Mutation trials on a minibinder against an ester cyclase

The target is an ester cyclase from Micrococcaceae.

Target sequence: MPITASTEQLEQEQLNHDLLLRALSHQGHEAALKALDTYYAPGFVRHGDKADYNRDQLREGLTRLYRGFPDLARTHSDVMVQGDRAAYRWEARGTHLGDYLGVRATRQAVLARGLVMCRFADGRIVEEWASWNKASLLHDLGIIPLGREEGK

Starting binder sequence: SREKEIADFMNFAFFYLRDRIDEFDDEEEDLFDSMREYYIRFMMLLLDDFPGGGGYNDETGTFDLTPEEEEELEELYEEFRELFEELMERRRRR

Co-folded model of the target and the binder:
Amino acid sequence: MPITASTEQLEQEQLNHDLLLRALSHQGHEAALKALDTYYAPGFVRHGDKADYNRDQLREGLTRLYRGFPDLARTHSDVMVQGDRAAYRWEARGTHLGDYLGVRATRQAVLARGLVMCRFADGRIVEEWASWNKASLLHDLGIIPLGREEGK
Amino acid sequence: SREKEIADFMNFAFFYLRDRIDEFDDEEEDLFDSMREYYIRFMMLLLDDFPGGGGYNDETGTFDLTPEEEEELEELYEEFRELFEELMERRRRR
Repeated sequence: MPITASTEQLEQEQLNHDLLLRALSHQGHEAALKALDTYYAPGFVRHGDKADYNRDQLREGLTRLYRGFPDLARTHSDVMVQGDRAAYRWEARGTHLGDYLGVRATRQAVLARGLVMCRFADGRIVEEWASWNKASLLHDLGIIPLGREEGK
Repeated sequence: SREKEIADFMNFAFFYLRDRIDEFDDEEEDLFDSMREYYIRFMMLLLDDFPGGGGYNDETGTFDLTPEEEEELEELYEEFRELFEELMERRRRR
């Protein structure tokens, strides 16, 4: 097991870790948009299940999220950095108070959780891969009955 | 747009019936369970690894679907609509 990273590698890993923590340390729509512009490269790519997303598309998606969930609050944990990559868990909580994907406000509280791996280059986040629990969100919106309770 | 019209219908119909599920008999519940499955597939077309949805345009109310996804949306809509009409006809007879 290689345990001997060079001094330069360790210093770069610390810079990447600090960058990521700053990129994730925000609450609210305006701060999220600013963090996207500040810490993500102009050529940034997010890899989804069906398509890639560029930075402008992420910006549009954040706008849709905060319209649907104006009180959206994010936290992150278990940040791990090695070389030019990092991974972390995230949690997001909100209340469905606006239109979201064409669904009118249900006023339900929602909780979403996910994982992200990202890559750094030139002092910016340049690429990411993500997965999140869609079923939990759809359950919270009243669309699917996870752990359905009978009307006893 | 066509996509918006389909989405508006499916969203309305699903939540209209979901809110009335206590009124359903066993056959209506089975019909609604089938509708729910198509509605979930519809929602999964809109969701991706980004919770903000892939390609949804707020100004037009359209989604950036591939041609294959557009075909799937039409198929989901037709099946969902048929079940909705059958369920509503049964409710009208009662």

All structures and effects on binding described here are computed, and none has been measured.

Trial 1 puts methionine in place of Phe15, in the binder's first helix, and asparagine in place of Asp58, in a loop. Predicted affinity falls, so the starting design remains the parent, the design on which the next mutations are made. Phe15 lies against target Val103 and Ile143, whereas methionine keeps only Ile143. Neutral Asn58 gives up the salt bridge to target Arg67. Either loss could matter.

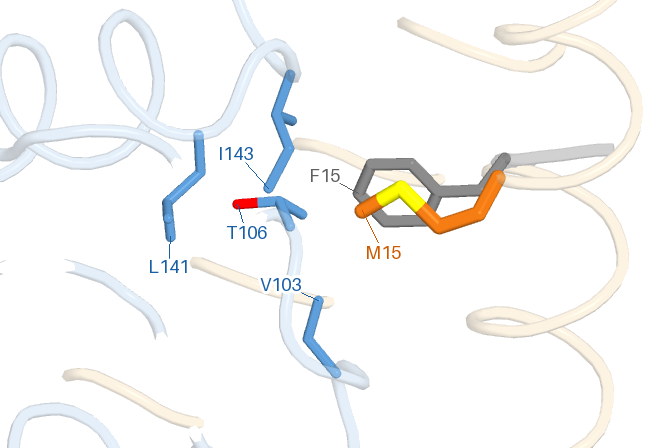
Methionine in place of Phe15 near target Val103 and Ile143, with the old side chain gray, the new one orange and target residues blue. Dashes in these pictures mark polar contacts in a single prediction; only those that persist from model to model count as bonds in the text.

Trial 2 tests tyrosine in place of Arg36, in the second helix, with phenylalanine in place of Asp48, in the loop that follows. The result is a far poorer predicted binder. Tyr36 preserves the hydrogen bond to the backbone of target Ile143. Phe48, however, loses aspartate's hydrogen bonds to target Asp49, Tyr53 and Trp132 and only grazes the surface, suggesting that this site suits a small polar group.

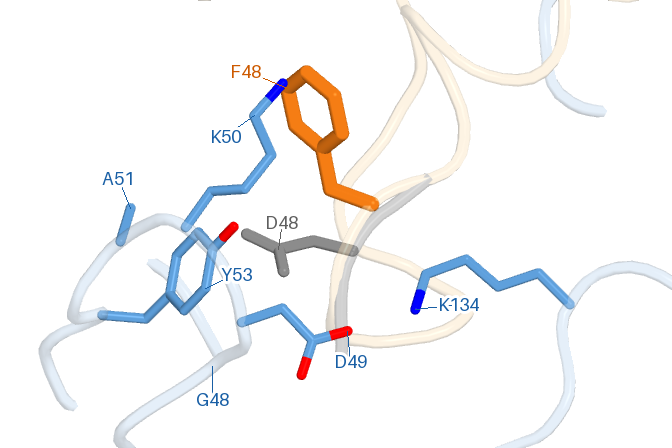
Phenylalanine in place of Asp48, beside target Asp49, Lys50 and Tyr53.

In trial 3 the binder has lysine in place of Arg18, in the first helix, and tryptophan in place of Tyr39, in the second. Predicted affinity falls sharply. Lysine touches target Gly142 without arginine's hydrogen bond, and residue 39 trades target Ile143 for Leu138. Binder Phe15 and Arg36 also lose hold of Ile143, so the bulkier ring may unsettle the fit around this target loop.

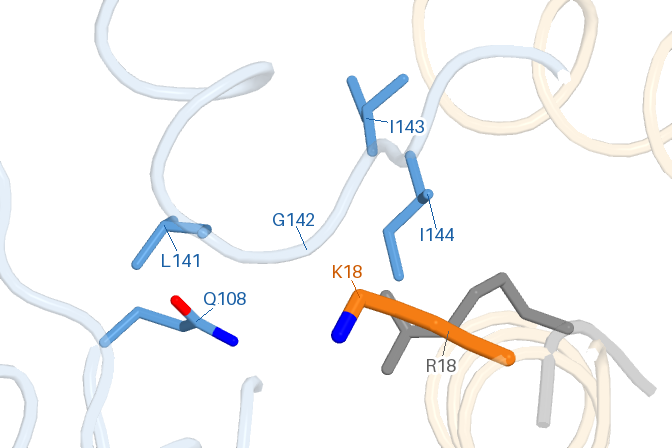
Lysine in place of Arg18, near target Leu141, Gly142 and Ile143.

Trial 4 alters adjacent loop residues, with methionine in place of Asp49 and valine in place of Phe50. This is a poorer predicted binder than the parent. The aspartate's salt bridge to target Lys134 disappears, as does the ring's packing against target Arg46, Leu58, Gly61 and Leu62. Both new side chains settle on target Tyr53, apparently a poor substitute for a charge pair and a broad nonpolar contact.

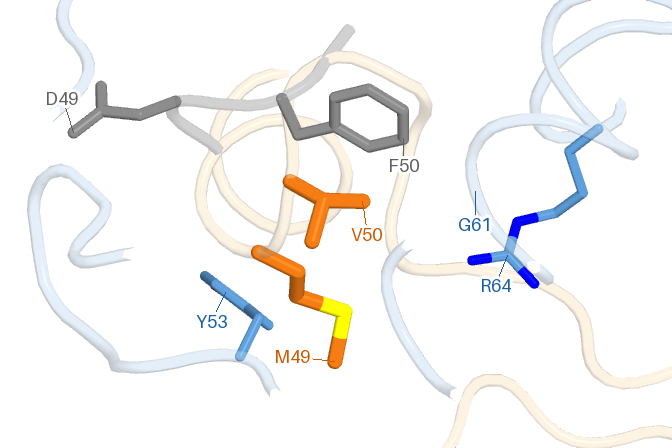
Methionine and valine in place of Asp49 and Phe50, near target Tyr53, Gly61 and Arg64, with the old binder overlaid on the new pose.

Trial 5 brings tyrosine in place of Arg18 and aspartate in place of Met44, in the second helix. Predicted affinity falls. Tyr18 rests on target Gly142 but lacks the hydrogen bond. Where Met44 lies along target Lys134, Asp44 forms a salt bridge, yet binder Asp49 loses its own bridge to that lysine. The new charge pair thus seems only to replace an old one.

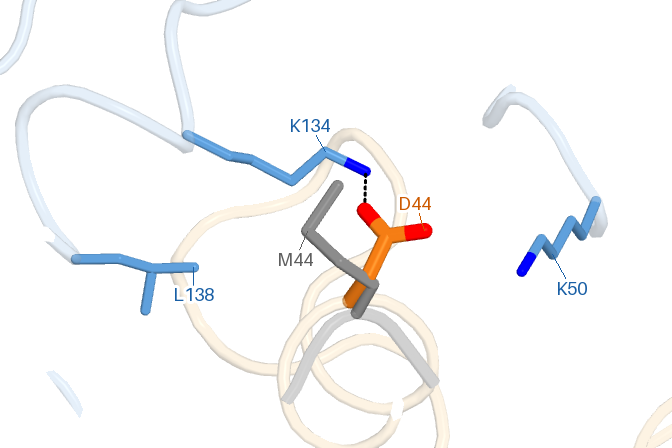
Aspartate in place of Met44, with target Lys50, Lys134 and Leu138.

Trial 6 makes two loop mutations, tyrosine in place of Leu47 and aspartate in place of Asn57. Predicted affinity falls a long way. Leucine nestles among target Leu101, Trp132, Lys134 and Leu138, and tyrosine retains only Leu101. Residue 57 has no lasting contact in either form, so the likelier cause is a large, hydroxyl-tipped ring fitting badly in a mostly nonpolar site.

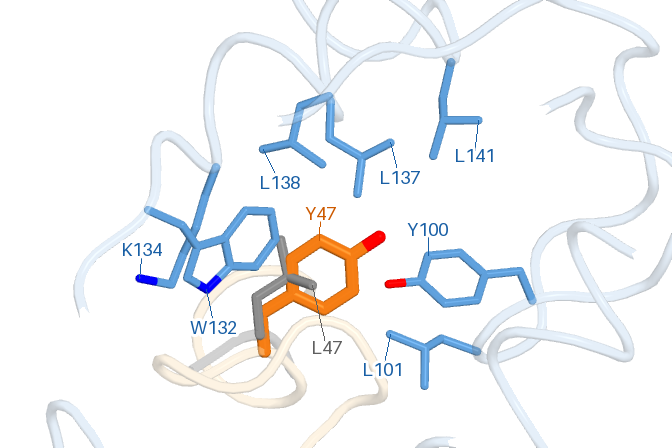
Tyrosine in place of Leu47, among target Leu101, Trp132, Lys134 and Leu138.

Trial 7, with alanine in place of Met44 and arginine in place of the loop residue Gly53, gives a poorer predicted binder. The short alanine hardly reaches target Lys134. Arg53 leans on target Tyr53, and the glycine's backbone hydrogen bond to target Arg64 is gone. Lost packing or reduced backbone freedom could each contribute.

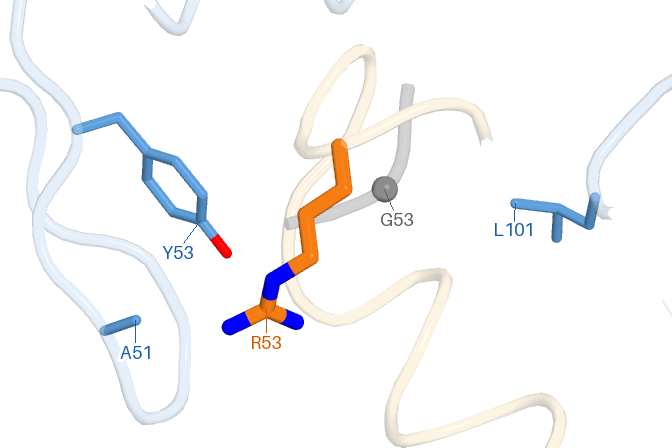
Arginine in place of Gly53, near target Ala51, Tyr53 and Leu101.

Trial 8 pairs lysine in place of Arg18 with alanine in place of the loop residue Pro51. Predicted affinity rises, and both mutations pass into the new parent. Lys18 again touches target Gly142 without a hydrogen bond. Proline's contacts with target Trp90, Tyr100 and Trp132 give way to a hydrogen bond between the backbones of binder Ala51 and target Leu62. Unlike proline, alanine has a backbone NH and no restraining ring, which may let the loop reseat. In the new parent, binder Asp49 forms a salt bridge with target Arg46, and binder Phe50 occupies a hydrophobic pocket that includes Trp90 and Trp132. This plausibly explains the gain, though neither mutation is tested alone.

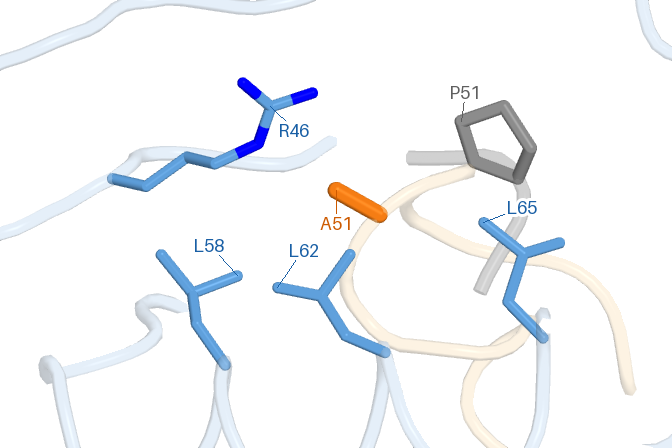
Alanine in place of Pro51, near target Arg46, Leu58, Leu62 and Leu65, with the old binder overlaid on the new pose.

Trial 9 puts tyrosine in place of Phe14, in the first helix, and arginine in place of Asp49. The design is a much poorer predicted binder. Tyr14 gains a hydrogen bond to the backbone of target Ile143 while binder Arg36 loses its own. Arg49 leaves target Arg46 and holds only target Tyr53, probably because reversing the charge turns a salt bridge into repulsion.

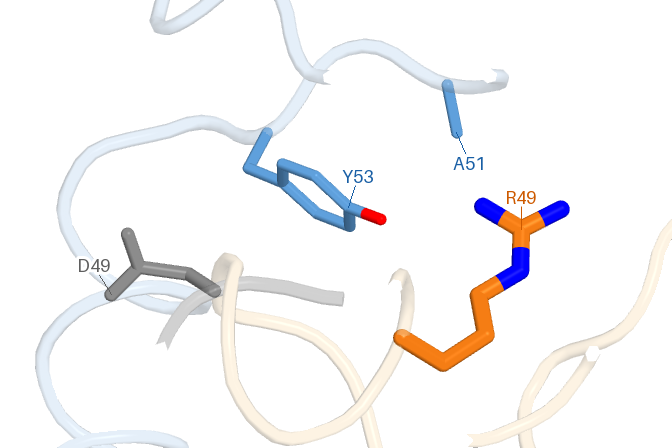
Arginine in place of Asp49, beside target Ala51 and Tyr53, with the old binder overlaid on the new pose.

With asparagine in place of Phe15 and tyrosine in place of Leu45, late in the second helix, predicted affinity falls steeply in trial 10. Phe15 covers target Val103, Thr106 and Ile143, but the small, polar asparagine merely brushes Val103. Residue 45 loses its backbone hydrogen bond to target Lys50, and binder Asn11 its bond to target Gly102. Taken with trial 1, this suggests that position 15 benefits from a broad ring.

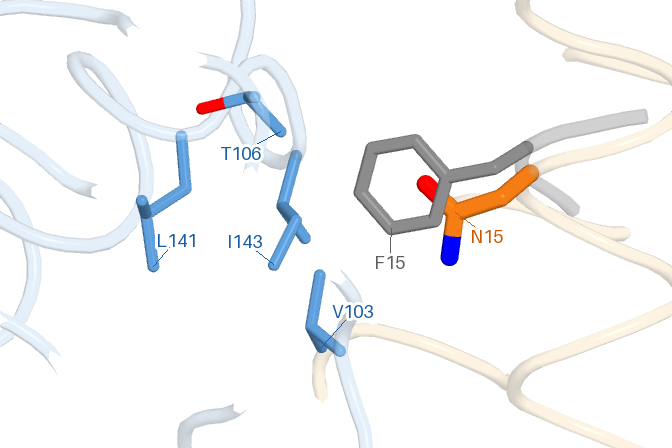
Asparagine in place of Phe15, facing target Val103, Thr106 and Ile143.

Trial 11 uses serine in place of Asp19, in the first helix, and glutamate in place of Asp58. Predicted affinity is essentially unchanged, and the parent is kept. Neither residue at 19 engages the target steadily. Glutamate preserves the salt bridge to target Arg67, so the extra length appears tolerable when the charge stays.

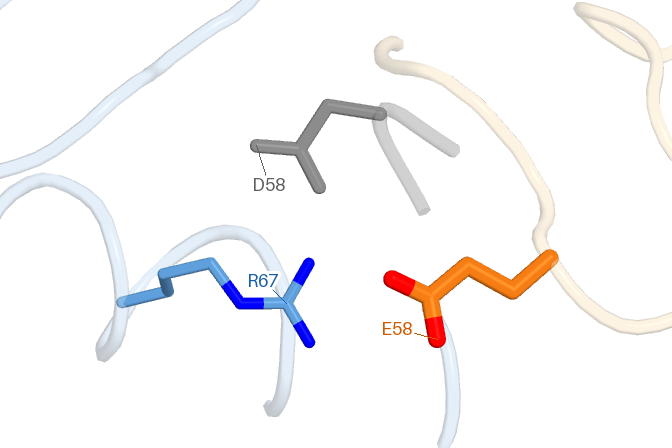
Glutamate in place of Asp58, with target Arg67 and the old binder overlaid on the new pose.

Trial 12 combines serine in place of Lys18 with tyrosine in place of Arg36. A large fall in predicted affinity follows. Serine drops the contact with target Gly142. Tyr36 still lies on target Pro145 but lacks arginine's hydrogen bonds to the backbone of target Gly142 and Ile143, and binder Phe14 and Phe15 come away from Ile143 too. Arginine can donate to several carbonyls at once, which may hold this loop against the rings.

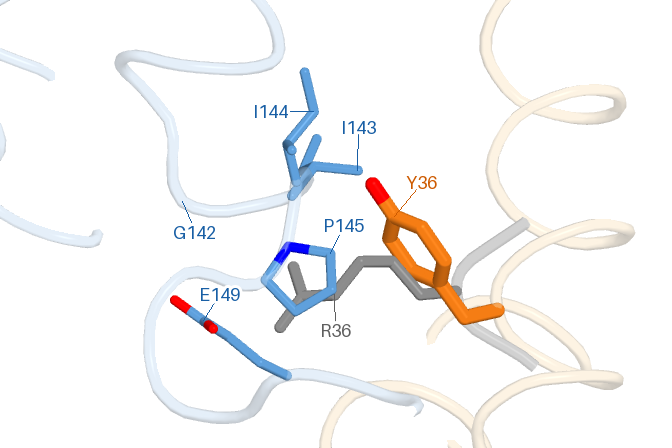
Tyrosine in place of Arg36, along target Gly142, Ile143 and Pro145.

Trial 13 has asparagine in place of Lys18 and glutamate in place of Met44. It yields a poorer predicted binder. Asn18 only skims target Gly142, and Glu44 gives up methionine's packing on target Lys134 without forming a steady salt bridge. As trial 5 also suggests, this position may be better used against the lysine's hydrocarbon stem than its charge.

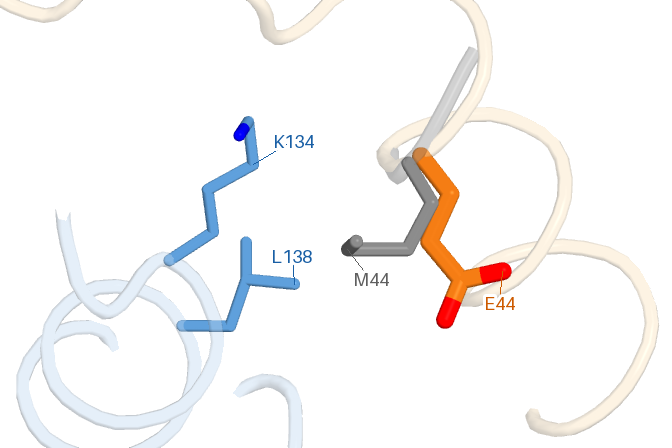
Glutamate in place of Met44, near target Lys134 and Leu138.

Trial 14 introduces glutamine in place of Arg36 and phenylalanine in place of the loop residue Gly52. Predicted affinity falls sharply. Glutamine keeps target Ile143 and Pro145 but misses the hydrogen bond to Gly142. Phe52 finds no stable partner and loses glycine's backbone bond to target Arg64. The bond from binder Ala51 to target Leu62 also breaks, as though the added bulk distorts the loop.

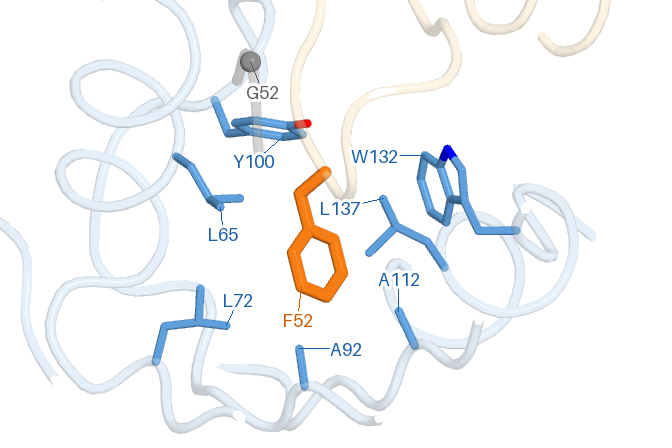
Phenylalanine in place of Gly52, with target Leu65, Tyr100 and Trp132 and the old binder overlaid on the new pose.

Trial 15 sets tyrosine in place of Asp19 and proline in place of Leu47. The variant is a poorer predicted binder. Tyr19 makes only glancing contact with target Thr106. Proline surrenders leucine's close fit against target Leu101, Trp132, Lys134 and Leu138, and neighbouring binder Asp48 loses hydrogen bonds to the backbone of target Asp49 and Lys50. The compact, rigid ring probably both underfills the site and shifts its neighbour.

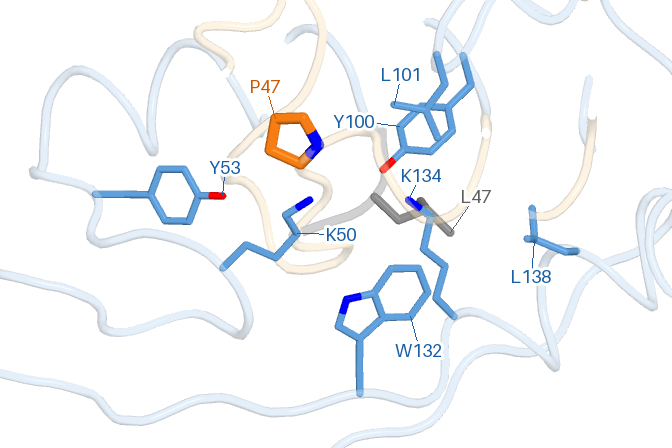
Proline in place of Leu47, among target Tyr53, Leu101, Trp132 and Lys134.

In trial 16, methionine in place of Phe50 and alanine in place of Gly52 leave predicted affinity about level, and neither is carried forward. Methionine retains target Leu65, Trp90, Ala112 and Trp132, loses Leu72 and Ala92, and adds a backbone hydrogen bond to target Tyr100. Ala52 keeps the bond to target Arg64 while touching target Tyr53 and Leu58. The gains and losses may cancel.

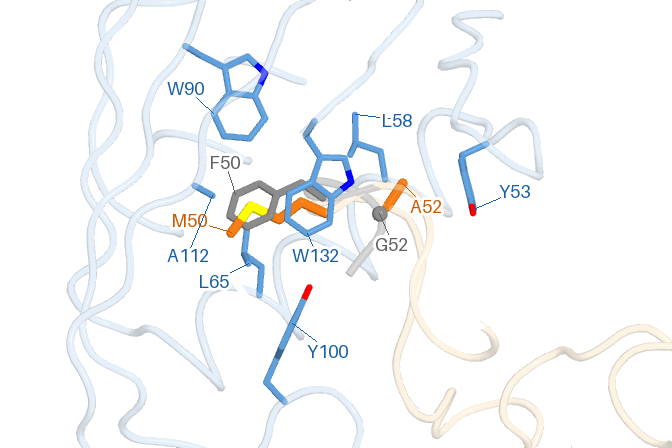
Methionine and alanine in place of Phe50 and Gly52, with target Tyr53, Leu58, Leu65, Trp90 and Trp132.

Trial 17 puts valine in place of Ala7, in the first helix, and aspartate in place of the loop residue Glu59. This is a better predicted binder, and it becomes the parent. Valine lightly touches target Leu101 and Gly102, where alanine has no regular contact, and Asp59 maintains the salt bridge to target Arg67. Binder Asp58 leaves Arg67 to lie against Leu101 and hydrogen bond to the backbone of Leu101 and Gly102, while binder Gly52 loses its bond to target Arg64. Closer engagement of the Leu101 loop may explain the rise, but the two mutations cannot be separated.

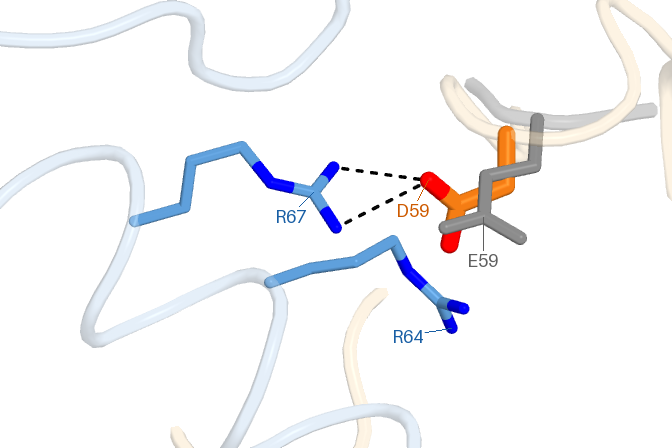
Aspartate in place of Glu59, near target Arg64 and Arg67.

Trial 18 places isoleucine in place of both Leu47 and Phe50. Predicted affinity falls, and the parent stands. Ile47 loses target Tyr100 and Leu138. Ile50 keeps target Trp90 and Trp132 and gains a backbone bond to Tyr100, but no longer reaches target Leu65, Leu72, Ala92 or Ala112. Both positions remain hydrophobic, so shape and reach seem to matter as well.

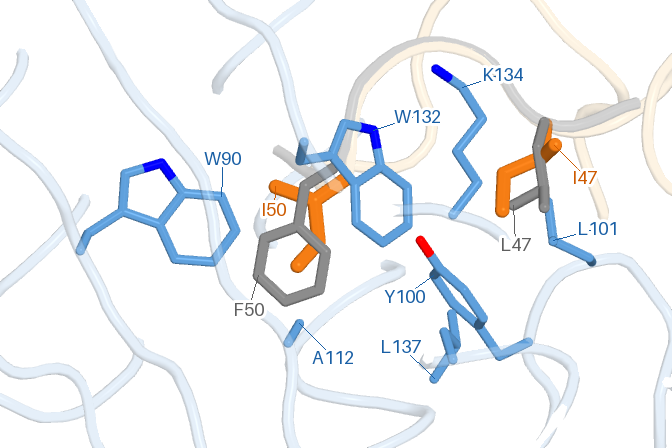
Isoleucine in place of Leu47 and Phe50, with target Trp90, Tyr100, Leu101 and Trp132.

The best design overall comes from trial 17 and carries Val7, Lys18, Ala51 and Asp59. It is a far better predicted binder than the start, and its interface is modelled with confidence.

Final binder sequence: SREKEIVDFMNFAFFYLKDRIDEFDDEEEDLFDSMREYYIRFMMLLLDDFAGGGGYNDDTGTFDLTPEEEEELEELYEEFRELFEELMERRRRR

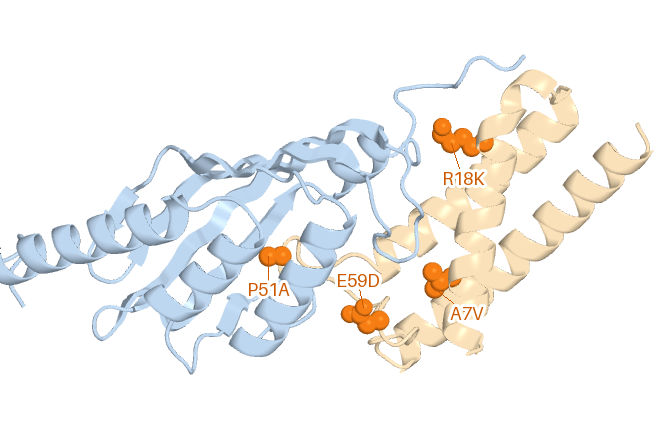
The final complex, with the target pale blue, the binder pale orange and side chains that differ from the start as orange spheres.

Because the mutations come in pairs, preferences at single positions are inferences. The predictions favor a binder loop with leucine at 47 against target Leu101, Trp132 and Leu138, aspartate at 48 bonding to the target backbone, and aspartate at 49 facing target Arg46. Position 50 suits a far-reaching hydrophobe beside target Trp90: phenylalanine, or methionine when accompanied by Ala52. Small residues are favored at binder positions 51 to 53. Further along, binder Asp58 meets the backbone of target Leu101 and Gly102, and an acid at 59 pairs with target Arg67.

On the binder's helices, the predictions favor Phe14, Phe15 and Tyr39 around target Ile143, supported by the unmutated Ile40 and Met43. They also favor arginine at 36 to bond with that target loop's backbone, a long basic residue at 18 near target Gly142, and methionine at 44 along target Lys134. The changes to avoid, judging by predicted affinity, are aromatic rings at binder positions 36, 47, 48 or 52, tryptophan at 39, a positive charge at 49, acids or alanine at 44, and side chains that cover less of the target at 15, 47 or 50.